# Side-chain changes in a minibinder against Thoeris ThsB

The target was a ThsB TIR-like domain protein from Thoeris, a bacterial defense system against phages. Its site combined a loop containing proline and asparagine with helices presenting methionine, glutamine and tyrosine.

Target sequence: MPKRKTFYSFHFKNDVMRVQQIRNIGSLEDNKPVSANDWETVKKSGDASIKKWIDDNMDGRTCVVVLIGEETASRPWVKYEIEKAWKDGRGLLGIHIHSLNCPNNGKGSMGASPFTGLKFTDSDGKVKTIPCKNPSVNNAYNDIKDNLEKWIEEAIALRA

Starting binder, 82 residues: ETEEEKEAKEFAEEVLKKIYDLDDDTEIELSAKKKGDGIYYVTATVDGETYELAAIADDNGDFTMLYALTPDGDWILAFVKN

This is the structural model for those sequences.
Amino acid sequence: MPKRKTFYSFHFKNDVMRVQQIRNIGSLEDNKPVSANDWETVKKSGDASIKKWIDDNMDGRTCVVVLIGEETASRPWVKYEIEKAWKDGRGLLGIHIHSLNCPNNGKGSMGASPFTGLKFTDSDGKVKTIPCKNPSVNNAYNDIKDNLEKWIEEAIALRA
Amino acid sequence: ETEEEKEAKEFAEEVLKKIYDLDDDTEIELSAKKKGDGIYYVTATVDGETYELAAIADDNGDFTMLYALTPDGDWILAFVKN
Repeated sequence: MPKRKTFYSFHFKNDVMRVQQIRNIGSLEDNKPVSANDWETVKKSGDASIKKWIDDNMDGRTCVVVLIGEETASRPWVKYEIEKAWKDGRGLLGIHIHSLNCPNNGKGSMGASPFTGLKFTDSDGKVKTIPCKNPSVNNAYNDIKDNLEKWIEEAIALRA
Repeated sequence: ETEEEKEAKEFAEEVLKKIYDLDDDTEIELSAKKKGDGIYYVTATVDGETYELAAIADDNGDFTMLYALTPDGDWILAFVKN
């Protein structure tokens, strides 16, 4: 059984503590964002450098998982990440994480889907709906823990 | 001190002793304060070193996660109970 390599897209400042809870569930590979200082260096180098960073970190990953907090849909590069994942034939999956508790911010508010307003068309021209999961408010960690691998496989299978 | 604060301290102590392989009789000075629903900040002092922790309870009231505060002010997840 091959381990699936995933790219996690998330709002670093708001959600990094919640995302740590998801990391390493089910032996999936971790894909940490660049530190705040490293991100500032990449941003100063312009859009081409930011794209290269995303491309390099997505390379070899079979699924992109967007971890949706309150402000994830407004991230400057979330649309590029989603569109690249689809263009490259990767699985694409959304998971709302606002119900995960964290030390500074507690539980958050449900954010907008970053898939809204985007169209996903397969090679036959058929429109596809990206799976977007909303774990139980009362049991979000265990819902994700119990289902993350299955959700990733379903998202990958959608691209078959 | 509430029962939940007492439970948060007990959880943090158990986790610290497990993670660092400390003797059961190692003295750890602990204080806890509720910071939000299911969020308890715990200060632990071991051998003169002070650690700032956050114990997280699930929706059933059971403590399942412990975060540690780094010197840079970042919370990192140190333990998850399965």

All structures and binding outcomes here came from computation, and none was measured in an experiment.

The starting binder mainly used its strands. Its Ile39, Tyr41, Ala54 and Ile56 met the target's Asn101–Asn104 loop, while its Tyr67 and Trp75 bridged target Pro103 and Met17. Binder Leu77 lay against target Gln20 and Gln21, and binder Met65 and Val80 against target Tyr141. Each design added mutations to the current lead, meaning the best binder so far.

## 1. Ile56Gly, Asp59Asn, Met65Val, Leu77Asn

Together, these mutations seemed to leave predicted affinity far lower than at the start. No reliable pose emerged, so the new contacts were unknown. Binder Ile56, Met65 and Leu77 had all supplied packing, and Asp59 had formed a salt bridge with target Lys107. Removing so much nonpolar surface plausibly hurt, but no single mutation could be blamed. The starting binder remained the lead.

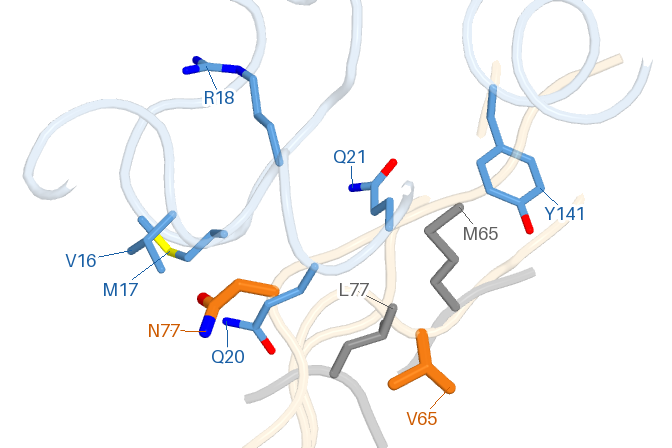
Leu77Asn and Met65Val on the earlier pose near target Gln20, Gln21 and Tyr141, with old side chains gray, new ones orange and target residues blue. Throughout, dashed lines are the polar contacts of just the one model drawn; the text goes by what most predictions agree on, which may be fewer bonds.

## 2. Ile56Met, Pro71Ala

The Ile56Met and Pro71Ala variant was predicted to be better able to bind. On the third strand, Ile56 had touched only target Asn101, whereas methionine also reached Cys102 and Pro103. Its longer, flexible chain may have followed that loop more closely. Binder Tyr67 gained packing against target Met17, although binder Tyr41 lost its hydrogen bond to target Asn104, and binder Ala54 left target Pro103. Position 71 had no lasting contact either way, but could have contributed indirectly. Both mutations were carried forward.

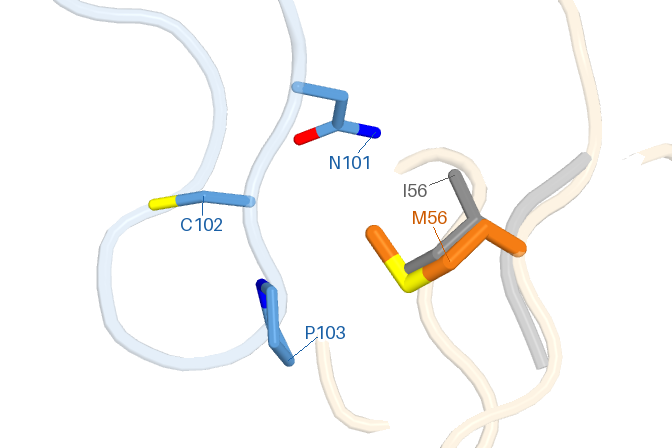
Ile56Met beside target Asn101, Cys102 and Pro103.

## 3. Ala57Leu, Met65Leu

Ala57Leu with Met65Leu fell far short of the current lead in the predictions. On the fourth strand, Met65 had spanned target Gln21 and Tyr141, but leucine kept only Gln21. Binder Val80 also lost target Tyr141, and position 57 lost its glancing contact with target Asn101. New hydrogen bonds from binder Asp59 to the target backbone at Asn139 and Ala140 apparently did not compensate, suggesting that covering the tyrosine mattered.

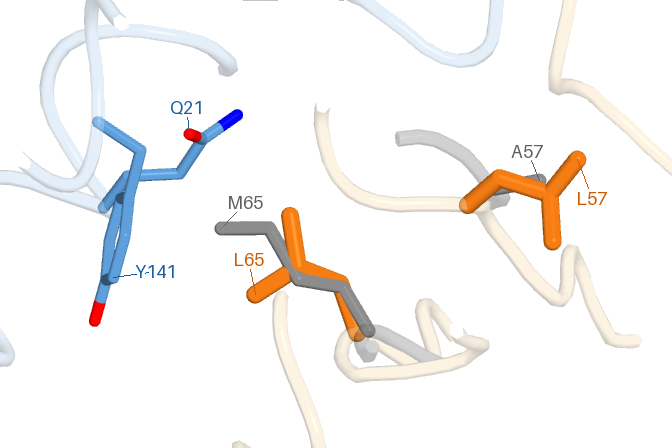
Met65Leu and Ala57Leu with target Gln21 and Tyr141.

## 4. Ile39Met, Leu77Phe

As modelled, the Ile39Met and Leu77Phe variant engaged the target far less strongly than the current lead, and it could not be placed with confidence. Ile39 had rested on target Asn101 and Pro103. Leu77, on the fifth strand, had combined packing with a backbone hydrogen bond to target Gln20. A bulky ring might have disturbed that close approach, though the loss of isoleucine was an equally possible cause.

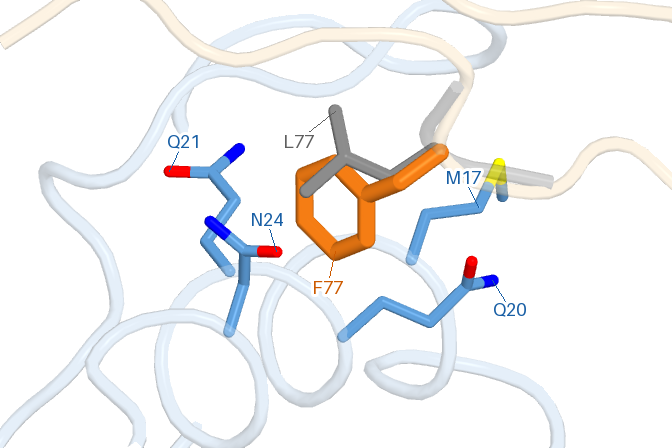
Leu77Phe on the earlier pose, near target Met17, Gln20, Gln21 and Asn24.

## 5. Tyr67Phe, Leu77Phe

With Tyr67Phe and Leu77Phe in place, the binder was predicted to underperform the current lead by a wide margin. Tyr67 had hydrogen-bonded to target Gln21 and the backbone of target Met17, and phenylalanine lacked the hydroxyl for that job. However, there was no dependable pose to inspect, and Leu77Phe was shared with the previous design, so the hydroxyl's own value remained uncertain.

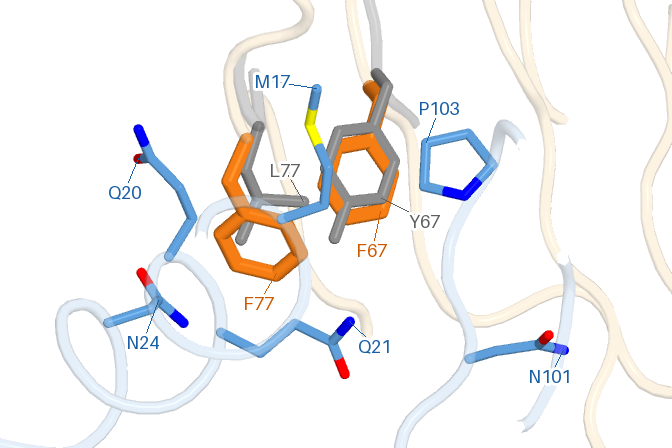
Leu77Phe and Tyr67Phe with target Met17, Gln20, Gln21 and Pro103.

## 6. Met56Pro, Asp59Leu

In the model, Met56Pro and Asp59Leu left the binder worse at binding. It adopted a different pose, with position 56 moving from the target's Asn101 loop to its Phe12 and Val16. Leu59 merely grazed target Gln20, where aspartate had paired with target Lys107. Proline, lacking a backbone amide hydrogen, may have distorted the strand.

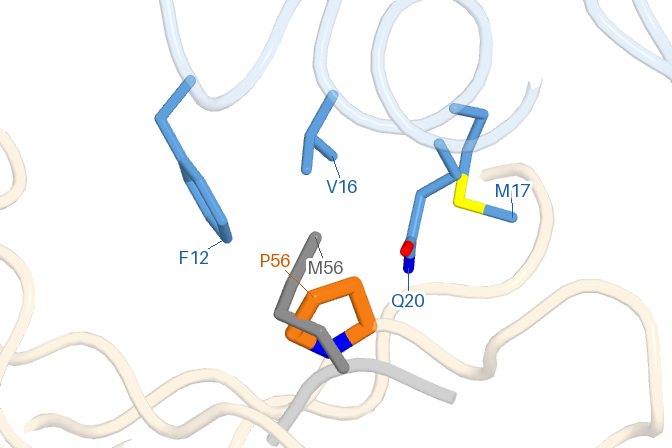
Met56Pro near target Phe12 and Val16, with the old binder laid onto the new pose.

## 7. Asp37Asn, Ile39Asn, Met65Tyr, Tyr67Val

This set appeared to lower computed affinity sharply, and it gave no trustworthy pose. Binder Asp37 had bonded to target Asn101 through its backbone, which asparagine could in principle preserve. The other changes looked harsher: position 39 became polar, 65 became bulkier, and 67 lost both its hydroxyl and the ring that had met target Met17 and Pro103. Their effects could not be separated.

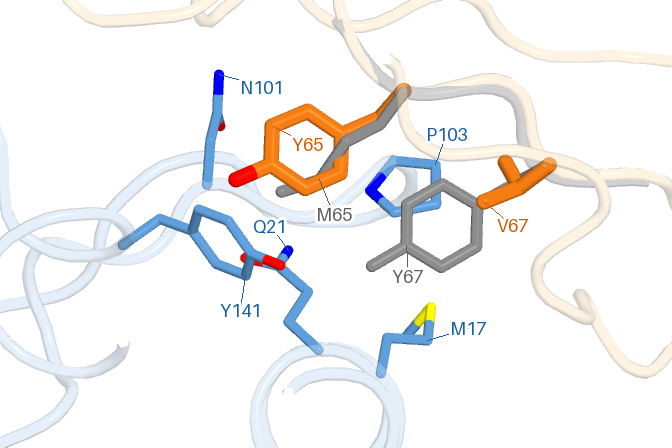
Met65Tyr and Tyr67Val on the earlier pose, near target Met17, Gln21, Pro103 and Tyr141.

## 8. Tyr41Arg, Tyr67Leu, Leu77Ser, Asn82His

This variant was expected to be far less able to bind than the current lead. The pose changed, and Arg41 made no stable contact where tyrosine had held target Pro103. Binder Leu67 moved to target Phe10 and Phe12, while binder Ser77 only brushed the surface. The terminal residue, formerly grazing target Tyr141 and Lys145, now met target Lys5. Losing the tyrosines' combined packing and hydrogen bonding probably helped unseat the binder.

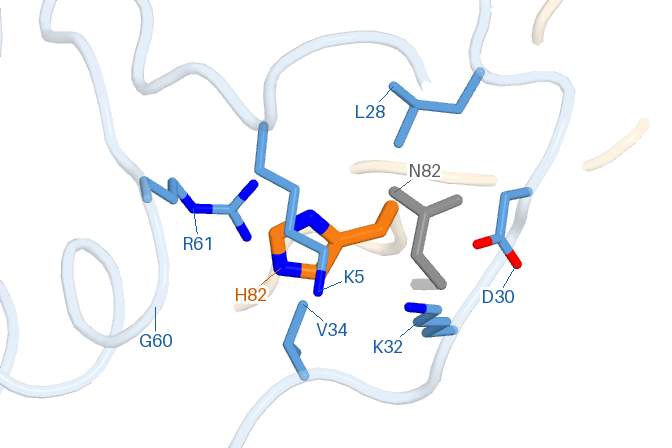
Asn82His near target Lys5, with the old binder laid onto the new pose.

## 9. Glu29Thr, Ile76Glu

Glu29Thr with Ile76Glu outperformed the current lead in predicted binding. The contacts did not explain why. Position 29, on the first strand, made no persistent contact, and position 76, on the fifth, only skimmed target Gln20 before and after. Replacing a little-used hydrophobic side chain with a charge might have discouraged competing poses. Both mutations joined the lead.

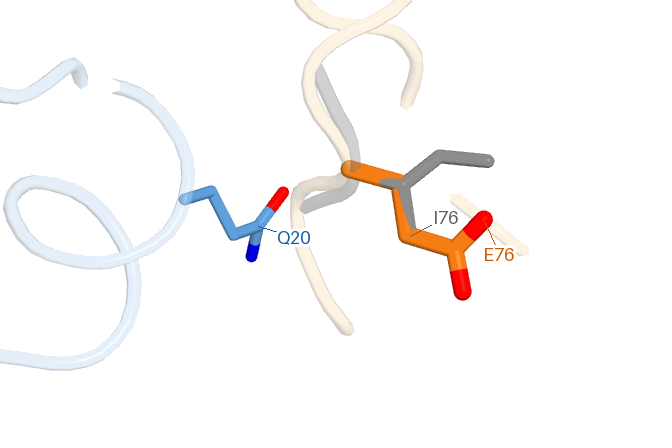
Ile76Glu beside target Gln20.

## 10. Asp59Ala, Leu69Lys, Thr70Ile, Asp74Phe

This variant was computed to engage the target more strongly than the current lead. On the fifth strand, Asp74 had made no steady contact, but phenylalanine settled against target Phe12, Val16, Met17 and Ala36. That nonpolar patch suited a ring better than a carboxylate and was the likeliest source of the gain, though the mutation was not isolated.

Binder Gly73 also gained a backbone hydrogen bond to target Asn104, while binder Met56 lost target Cys102. Binder Ala59 still touched target Asn138 but gave up the salt bridge, and positions 69 and 70 stayed out of regular contact. All four mutations were kept.

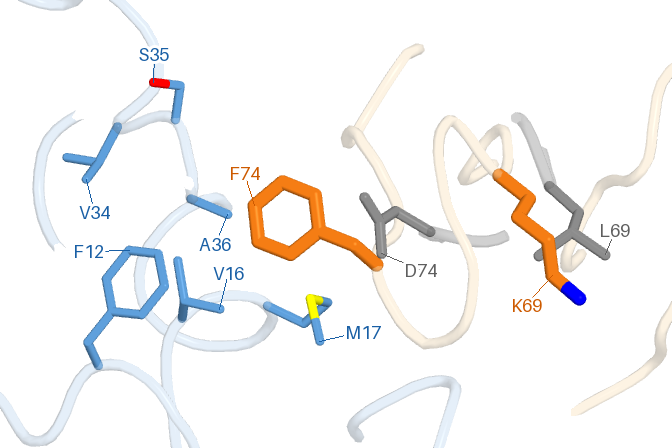
Asp74Phe and Leu69Lys with target Phe12, Val16, Met17 and Ala36.

## 11. Phe74Tyr, Glu76Ile

With Phe74Tyr and Glu76Ile, modelled binding fell far below the current lead's. The binder relocated: Tyr74 left the nonpolar patch for a surface including target Trp53 and Trp77, and hydrogen-bonded to target Glu81. Position 76 went from skimming target Gln20 to lying against target Val34 and Trp53. The added hydroxyl and hydrophobic side chain may both have favored this alternative site.

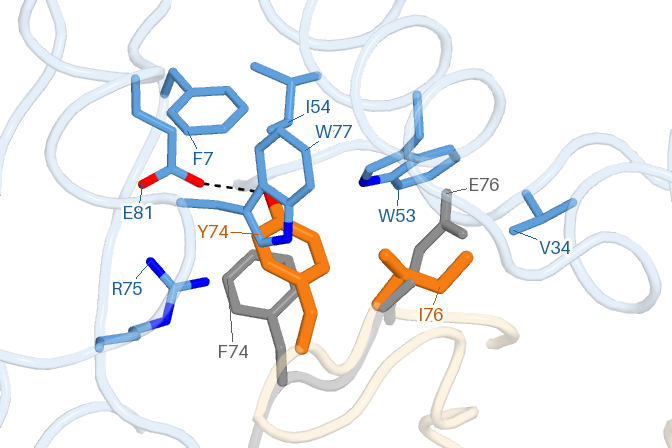
Phe74Tyr and Glu76Ile near target Val34, Trp53, Trp77 and Glu81, with the old binder laid onto the new pose.

## 12. Met56Ile, Glu76Ile

In the model, Met56Ile and Glu76Ile made the binder much worse at binding. The pose changed again, taking position 56 from target Asn101 and Pro103 to target Val16, and putting binder Ile76 on target Val34, Val42 and Trp53. Both isoleucines had been compatible with the original pose in the starting binder, so their effect probably depended on the mutations acquired since.

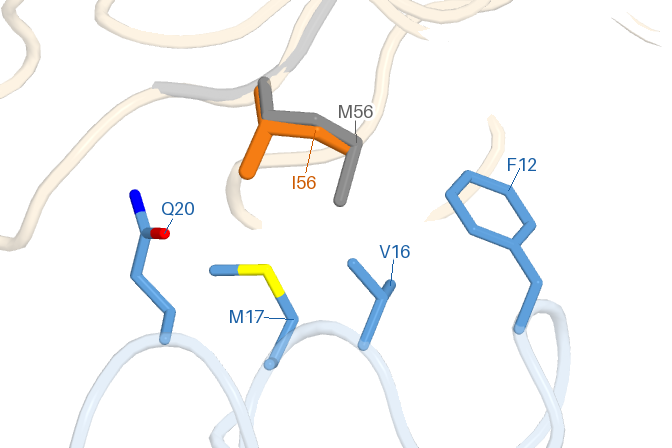
Met56Ile near target Val16, with the old binder laid onto the new pose.

## 13. Lys34Gln, Phe74Tyr

Lys34Gln with Phe74Tyr seemed to leave predicted affinity about where it was, and the lead was unchanged. Binder position 34 had no lasting contact in either form. Tyr74 retained only target Val16 from the nonpolar patch, yet that carried no clear cost. This tolerance pointed to Glu76Ile, alone or in combination, as the likelier problem in design 11.

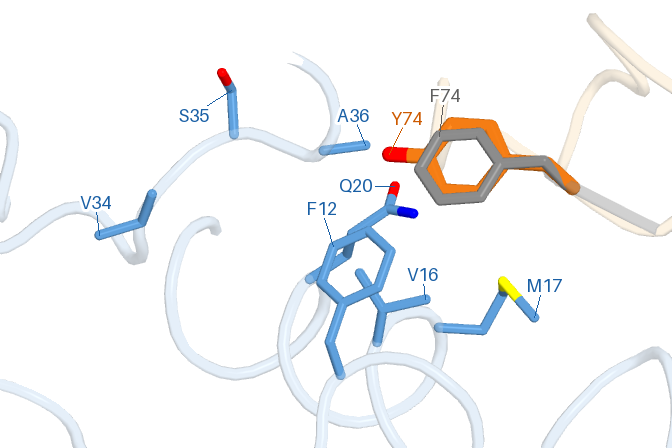
Phe74Tyr with target Phe12, Val16, Met17 and Ala36.

## 14. Asp37Met, Met56Gln

The Asp37Met and Met56Gln variant was predicted to be much less able to bind. Loop residue 37 kept its backbone hydrogen bond to target Asn101. Gln56 also touched that asparagine, but lost target Pro103, and the pose shifted. A polar amide was plausibly a poorer partner than methionine for the proline ring, although removing the charge at position 37 could also have mattered.

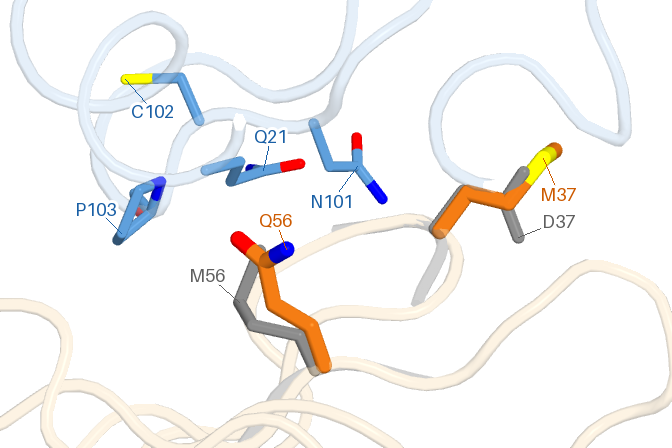
Met56Gln and Asp37Met with target Asn101, Cys102 and Pro103.

## 15. Ala59Val, Leu77Ile

Ala59Val with Leu77Ile roughly matched the current lead in computed binding and was not adopted. Val59 still lay against target Asn138. Ile77 preserved both the backbone hydrogen bond to target Gln20 and the packing on target Gln20 and Gln21, suggesting that an aliphatic side chain of the same size could do leucine's job.

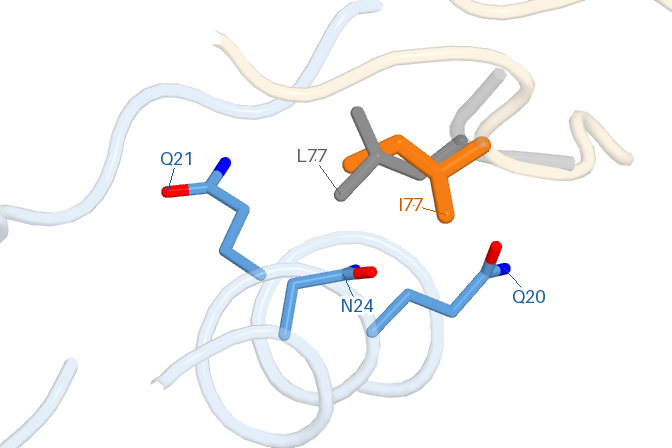
Leu77Ile beside target Gln20, Gln21 and Asn24.

## 16. Tyr41Phe, Met56Leu, Phe74Tyr, Glu76Ile

This variant engaged the target far less strongly than the current lead in the prediction. Phe41 could not make tyrosine's hydrogen bond to the backbone of target Pro103 and moved to target Phe12 and Lys13, while binder Leu56 left the loop for target Gln20. Binder Tyr74 and Ile76 occupied much the same alternative site as in design 11, again casting suspicion on Glu76Ile without isolating it.

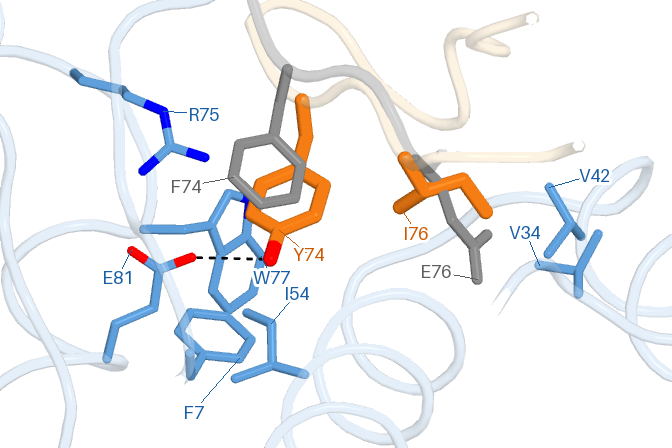
Phe74Tyr and Glu76Ile near target Val34, Ile54, Trp77 and Glu81, with the old binder laid onto the new pose.

## What the predictions favored

Design 10 was the overall best, with a confidently modelled interface and far better predicted binding than the start. It carried Glu29Thr, Ile56Met, Asp59Ala, Leu69Lys, Thr70Ile, Pro71Ala, Asp74Phe and Ile76Glu.

Final sequence: ETEEEKEAKEFAEEVLKKIYDLDDDTEITLSAKKKGDGIYYVTATVDGETYELAAMADANGDFTMLYAKIADGFWELAFVKN

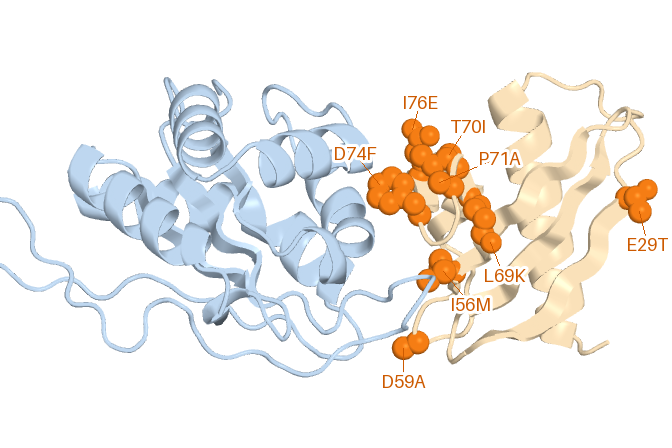
The final complex, with the target pale blue, the binder pale orange and side chains that differ from the start as orange spheres.

The predictions favored nonpolar packing on the target's Asn101–Pro103 stretch from binder Ile39 and Met56, and on target Tyr141 from binder Met65 and Val80. Aromatics able to hydrogen-bond, the binder's Tyr41, Tyr67 and Trp75, completed that surface, although Trp75 and Val80 were never varied. The target's patch around Val16 suited phenylalanine or tyrosine at binder position 74. Leucine or isoleucine served at 77, and alanine or valine at 59, where the salt bridge appeared dispensable.

Because mutations came in groups, the things to avoid remained inferences: proline, glycine or glutamine at binder position 56, polar or aromatic residues at 77, and replacements for Ile39, Tyr41, Met65 or Tyr67. Once position 74 was aromatic, the predictions also favored keeping glutamate at 76, since every return to isoleucine came with a different pose and much weaker modelled binding.